# Minibinder variants against an MGH1-like glycoside hydrolase domain

The target was a mannosylglycerate hydrolase MGH1-like glycoside hydrolase domain-containing protein from a Candidatus Saccharibacteria bacterium. The sequence used may represent a single domain of it.

Target sequence: MTHHLIKVPTVATLLPLYAGTIDKERAEKLVKLLENQHAFGPAYPAPSVPTNSFWFRPKLYWQGPTWVNINWLIIEGLKQYGFKKHAEALTESTLEMVKKSGCYEYFDPLTGEPAGAANFSWTAALVIDLLKSAKSSR

The site was largely helical, spanning parts of target stretches L95–K99 and S121–L131, along with loop residues C103 and N119. The binder was a helical minibinder of 77 residues.

Starting binder sequence: QSEIDRMLDRVKAEIEYLEKNGPDAKELLRLPFYLLVSYEEFSKRMSPADLERFEKLQERFNRFASEQARKELEAAQ

Folding the sequences together gives this model.
């Protein structure tokens, strides 16, 4: 039963944090996955596929790379459940990738190196939102 | 064709508005969505000239949005 639920895990596993429909105990279990460098917690989280997955490819579109739009959803979810330090850390790593390389479509979760399309307007818009939120929480 | 011209004119006007007034995140998200939907609806009916105009407008917006993000990141230092 649980075998089928984890057979091909993706970063969508963390999105119930954004939906707000799970209890605190389940939210804490998802945070543990985000803390685990061998799952969703490498240097530049959150990879679209866990870093220990056979299918993980760090620069292959939806099969490993970190996406700023997904990080934005996870950050909002972390705030929603009161995981303030985790939200701040994920915000900082997200902003670091974009500051270093520019507004790219997605990023290598191990190195923060960019991939996909440059000048990606979704990344730009969400970076601006994250910066405003970070200023407000200071 | 008049639908395509109106779409292209609207995109241009929205880009000019954002360039003049300085966007927030919500405004920057609206235009990419409109561009996606417009491409899906009109791409098979756009002439090569219409498509080139569409693509140039998209590139103009993408560079503007990315430059705004870069400026905000730099100011946050």
């Amino acid at each position: 039963m649980t075998h089928h639920l984890i057979k091909v895990p993706t970063v969508a596993t963390l999105l119930p944090l954004y939906a707000g429909t799970i209890d605190k105990e389940r939210a804490e279990k998802l945070v543990k996955l985000l803390e685990n460098q061998h799952a969703f917690g490498p240097a530049y989280p959150a990879p679209s596929v866990p870093t220990n997955s056979f299918w993980f490819r760090p620069k292959l579109y939806w099969q490993g790379p970190t996406w700023v739009n997904i990080n934005w959803l996870i950050i909002e979810g972390l705030k929603q459940y009161g995981f303030k330090k985790h939200a701040e850390a994920l915000t900082e790593s997200t902003l670091e990738m974009v500051k270093k390389s520019g507004c790219y479509e997605y990023f290598d979760p191990l190195t923060g190196e960019p991939a996909g399309a440059a000048n990606f307007s979704w990344t730009a818009a969400l970076v601006i939102d994250l910066l405003k939120s970070a200023k407000s929480s200071r | 064709q008049s639908e395509i011209d109106r779409m292209l004119d609207r995109v241009k006007a929205e880009i000019e508005y954002l360039e003049k007034n300085g966007p927030d995140a919500k405004e920057l998200l609206r235009l990419p969505f409109y561009l996606l939907v417009s491409y899906e609806e009109f791409s098979k009916r756009m002439s090569p000239a219409d498509l080139e105009r569409f693509e140039k407008l998209q590139e103009r917006f993408n560079r503007f949005a990315s430059e705004q993000a870069r400026k905000e990141l730099e100011a946050a230092q």

Nothing was measured here: all structures and outcomes came from structure prediction. Each variant was made from, and compared with, the template, meaning the best design up to that point. All mutations were in the binder. The first template was the starting design, which could not be placed reliably on the target.

## 1. A25L and A76V

Two alanines were enlarged, A25 in binder helix 2 and A76 in helix 3. Neither had contacts that could be assigned. The pair was predicted to be deleterious and was dropped. The variant's placement was also uncertain, so there was no structural explanation, and neither mutation could be blamed alone.

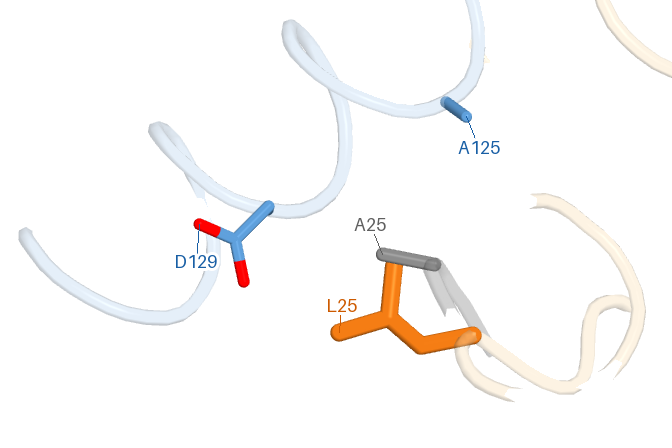
A25L near target A125 and D129, with the old side chain in gray, the new one in orange and target residues in blue. Throughout, dashed lines are the polar contacts of just the one model drawn; the text goes by what most predictions agree on, which may be fewer bonds.

## 2. A25R

Binder A25, still without known partners, became a long, positively charged arginine. This was expected to hurt, and alanine stayed. No dependable binding mode emerged, so it remained unclear whether size or charge was responsible.

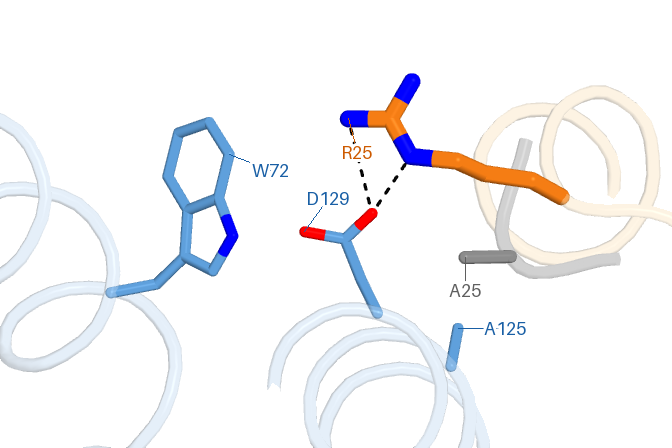
A25R with target W72, A125 and D129.

## 3. E72L

In binder helix 3, E72, whose contacts were likewise undefined, gave up its negative charge for a hydrophobic leucine. The mutation was computed to be unfavorable and was not kept. The added hydrophobic surface did not settle the binder onto the target, and there were no reliable contacts to interpret.

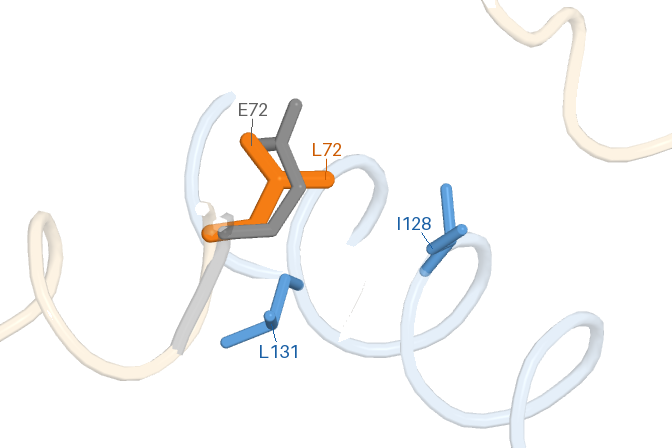
E72L with target I128 and L131.

## 4. F61T and A65F

Together these mutations moved a phenylalanine about one turn along binder helix 3, leaving threonine behind. Neither original residue had an established partner. The variant was predicted to destabilize the complex and was set aside. Its position was unresolved, so the loss of one ring could not be separated from the addition of the other.

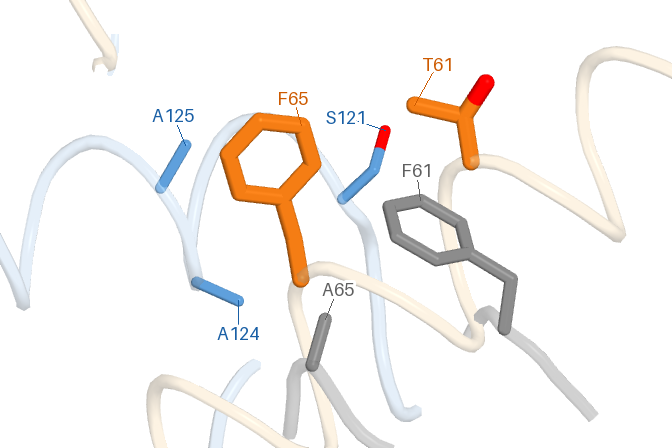
F61T and A65F with target S121, A124 and A125.

## 5. L28E and S66M

L28 in binder helix 2 became acidic, while S66 in helix 3 became larger and nonpolar. What either had touched was unknown. The combination was expected to hurt, and the starting design remained the template. Once again the docking was too uncertain to supply a reason.

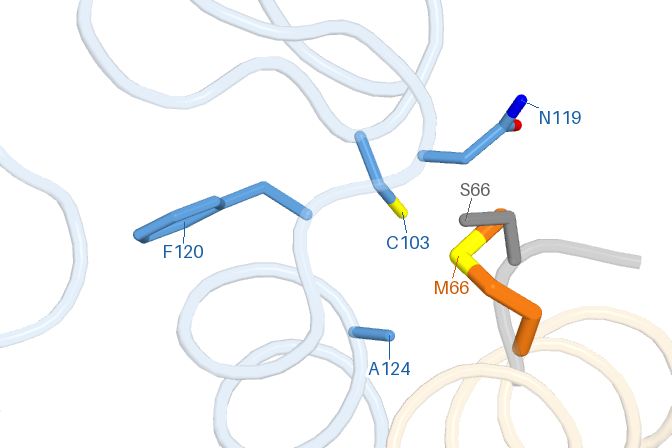
S66M with target C103, N119, F120 and A124.

## 6. F33H

F33 in binder helix 2, also without assignable contacts, was replaced by histidine, a smaller and more polar ring. This was predicted to be beneficial, and the variant became the template.

The binder now had a defined position, with helices 2 and 3 against the target. H33 itself only grazed target W122, too little to explain the gain. The substitution may have acted indirectly, through how helix 2 sat.

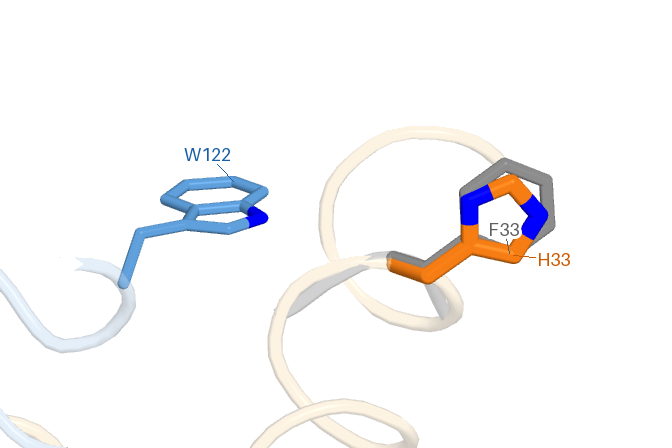
F33H beside target W122.

## 7. L29I

Binder L29, in helix 2, rested against target A125 and L126. It was changed to its isomer, isoleucine. The mutation was predicted to destabilize the complex strongly and was rejected.

The variant lost its defined placement. Isoleucine branches closer to the backbone than leucine, and this template may have had too little support elsewhere to tolerate the altered shape.

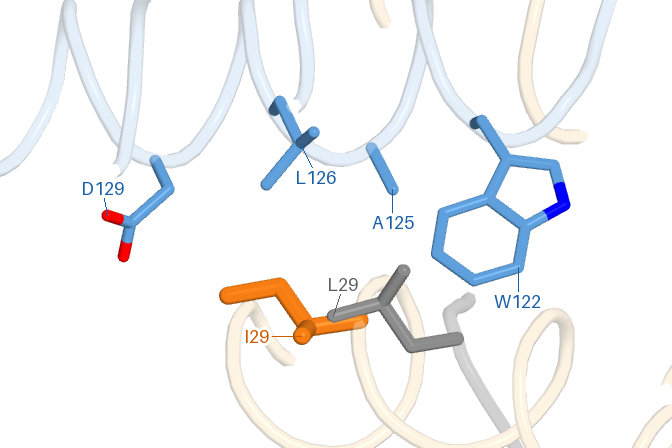
L29I with target W122, A125, L126 and D129.

## 8. S66T

S66 in binder helix 3 lay against target C103 and N119 and hydrogen-bonded to N119. Threonine kept the hydroxyl and added a methyl group. The change was computed to be unfavorable, so serine was retained.

The binder could no longer be positioned with confidence. The space beside these target loop residues may suit only a very small side chain, which would also fit the earlier variant containing S66M.

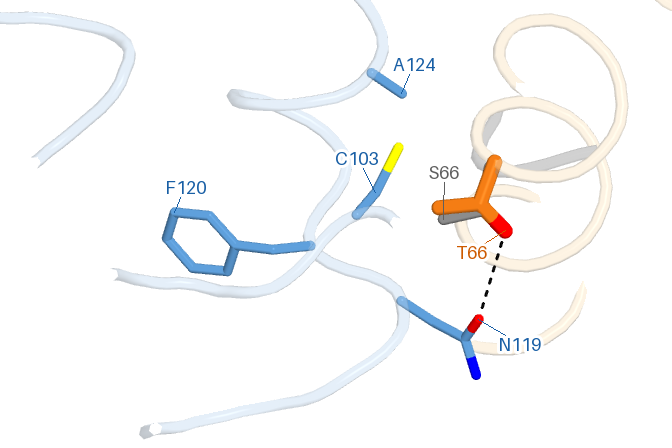
S66T with target C103, N119, F120 and A124.

## 9. A69F

Binder A69, in helix 3, sat against target A124 and I128 and was replaced by phenylalanine. This was expected to hurt badly, and the template was unchanged.

No reliable complex was obtained. An alanine in contact implies that the helices approach closely, so a phenyl ring probably had no room without forcing them apart.

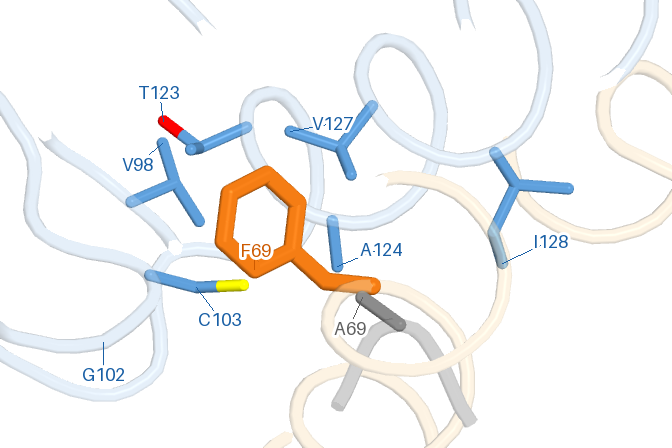
A69F laid onto the template's pose, with target residues including V98, A124, V127 and I128.

## 10. Q68D and L73A

Both mutations were in binder helix 3. Q68 only brushed target I128, whereas L73 nestled among target L95, V98, K99, V127 and L131. The pair was predicted to be highly deleterious and was discarded.

The binding mode became uncertain. Removing the leucine from its mostly hydrophobic surroundings was the likelier cause, since alanine cannot fill that space. However, aspartate is a poor helix former, and Q68D may have contributed.

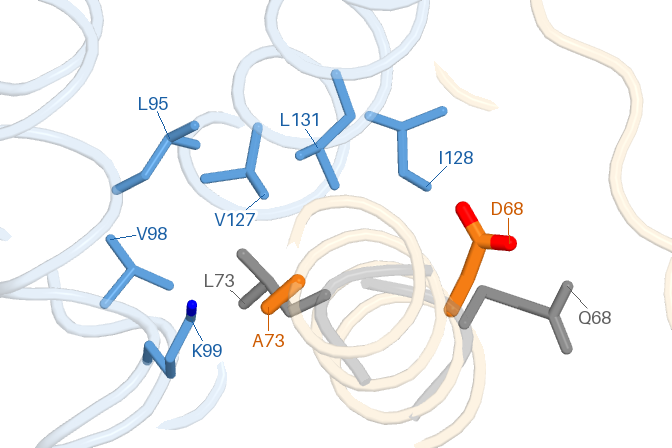
Q68D and L73A laid onto the template's pose, with target L95, V98, K99, V127, I128 and L131.

## 11. P32K

P32, within binder helix 2, contacted target W122 and was changed to lysine. The mutation was predicted to stabilize the complex and was carried forward.

K32 still lay against W122, and binder L36 now reached the tryptophan too. Proline lacks the backbone NH that helical hydrogen bonding needs, so its removal probably let the helix meet the target more evenly. Lysine's methylene groups could also rest on the indole ring.

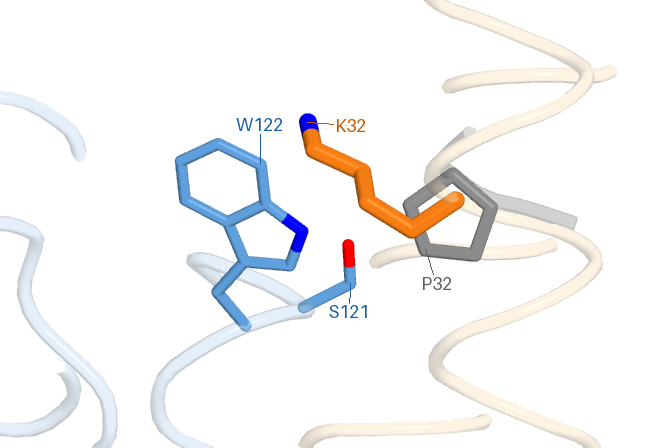
P32K with target S121 and W122.

## 12. K32I

The new binder lysine, lying against target W122, was next replaced by isoleucine. This was expected to help, and I32 entered the template.

I32 contacted both S121 and W122 of the target, and binder L29 gained a contact with W122. In helix 3, binder A65 lost touch with target S121, and A69 with target V127. A compact hydrocarbon side chain probably fitted beside the tryptophan better than a flexible, charged one, enough to outweigh those losses.

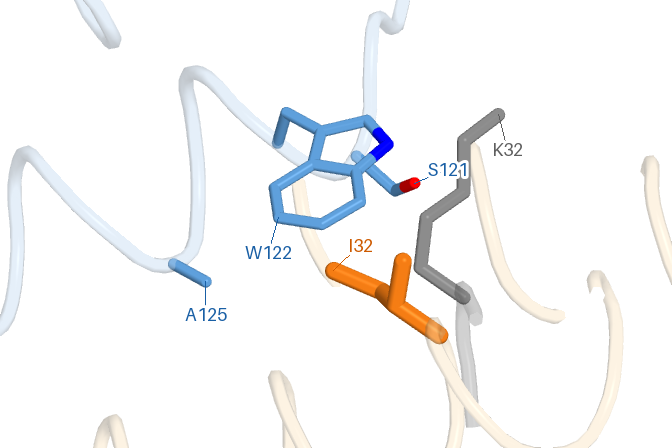
K32I with target S121, W122 and A125.

## 13. A25S and L28A

In binder helix 2, A25 touched target I128 and D129, and L28 covered target A125. One became polar and the other shorter. Together they were computed to be strongly unfavorable, and neither was kept.

S25 retained alanine's partners and added a hydrogen bond to D129, but A28 hardly reached A125. Binder P23 picked up target I128 and binder A69 regained target V127, while binder E72 lost I128. The new hydrogen bond thus did not rescue the variant. Reduced nonpolar cover over A125 was a plausible cause, though serine may have carried its own cost.

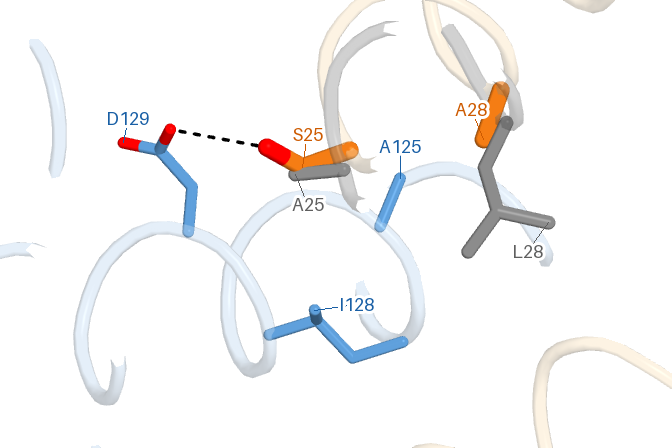
A25S and L28A with target A125, I128 and D129.

## 14. D24G

D24, in the binder loop before helix 2, had no consistent partner on the target and was reduced to glycine. The change was predicted to be neutral, and the template kept aspartate. G24 made only a glancing contact with target I128, suggesting that this position was peripheral.

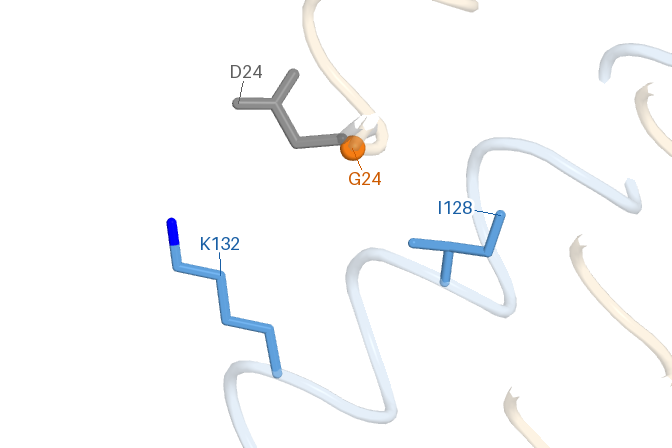
D24G with target I128 and K132.

## 15. L36E and E72R

By this stage, L36 in binder helix 2 no longer touched the target consistently, while E72 in helix 3 lay against target I128. They became glutamate and arginine, respectively. The pair was predicted to be beneficial, and both joined the template.

E36 rested against target W122 and hydrogen-bonded to it, plausibly through the indole NH, a natural donor for a carboxylate. R72 kept the contact with I128, which its aliphatic stem could supply. The new hydrogen bond was an appealing explanation, but neither mutation was tried alone.

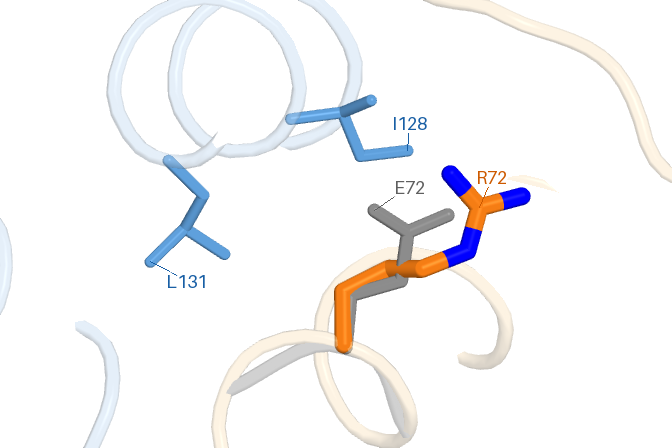
E72R with target I128 and L131.

## 16. L29I and R63E

L29I returned, now with a charge reversal in binder helix 3. In this template, L29 contacted target W122, A125 and L126, and R63 just skimmed target N119. The variant was computed to make little difference and was not adopted.

I29 kept W122 and A125 but lost L126, while E63 remained marginal to N119. The contrast with variant 7 suggested that a better-supported interface could absorb the isoleucine, although compensation by R63E could not be excluded.

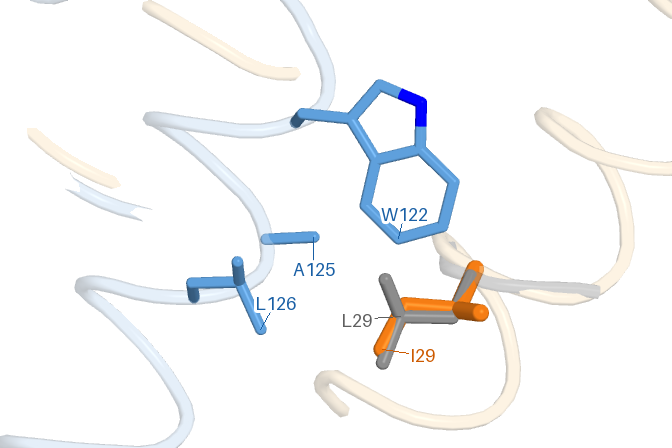
L29I with target W122, A125 and L126.

## 17. I32Y

Binder I32, against target S121 and W122, was replaced by tyrosine. The mutation was predicted to destabilize the complex, and isoleucine stayed.

Y32 kept W122 but lost S121. Binder A65 regained target S121, but binder L29 lost target L126, and E36 lost both its contact and its hydrogen bond with W122. The bulkier ring probably shifted helix 2 at its neighbors' expense.

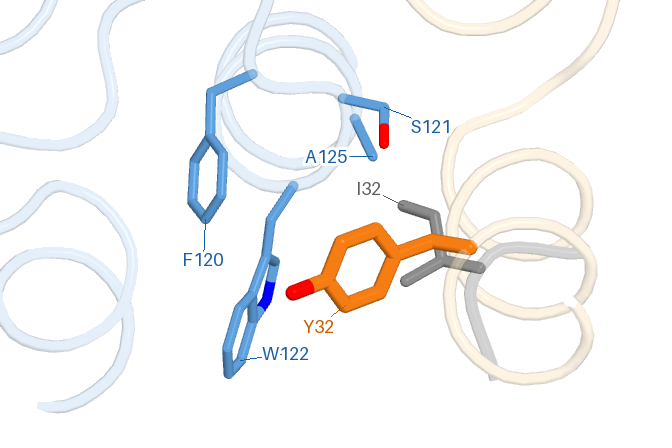
I32Y with target F120, S121, W122 and A125.

## The best design and what the target favored

Variant 15 was the best overall, differing from the start by P32I, F33H, L36E and E72R. It was predicted to be far more favorable than the starting design, with a confidently modelled interface.

Final binder sequence: QSEIDRMLDRVKAEIEYLEKNGPDAKELLRLIHYLEVSYEEFSKRMSPADLERFEKLQERFNRFASEQARKRLEAAQ

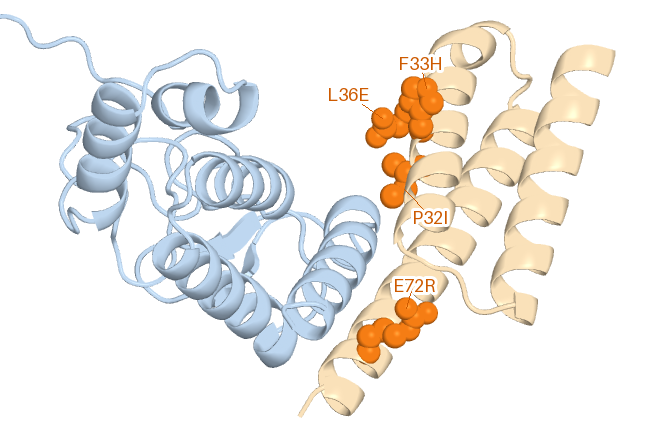
The final complex, with the target in pale blue, the binder in pale orange and side chains that differ from the start as orange spheres.

On binder helix 2, the predictions favored aliphatic side chains along the target helix: A25 at I128 and D129, L28 over A125, L29 across W122, A125 and L126, and I32 against S121 and W122. At binder position 32, isoleucine did better than proline, lysine or tyrosine. Histidine was preferred to phenylalanine at 33, for unclear reasons. E36 supplied a hydrogen-bond acceptor for target W122, though its benefit was seen only together with R72.

On binder helix 3, they favored small residues where the approach was close: S66, hydrogen-bonded to target N119, and A69, against target A124 and I128. Binder L73 provided a larger hydrophobic side chain for the patch formed by target L95, V98, V127 and L131. Binder F61, N62, R72 and Q77 completed the interface at target S121, N119, I128 and K99, respectively.

The predictions argued against added bulk at binder positions 25, 66 and 69, and against proline or a large aromatic ring at 32. On evidence from paired mutations only, they also discouraged shortening binder L28 or L73.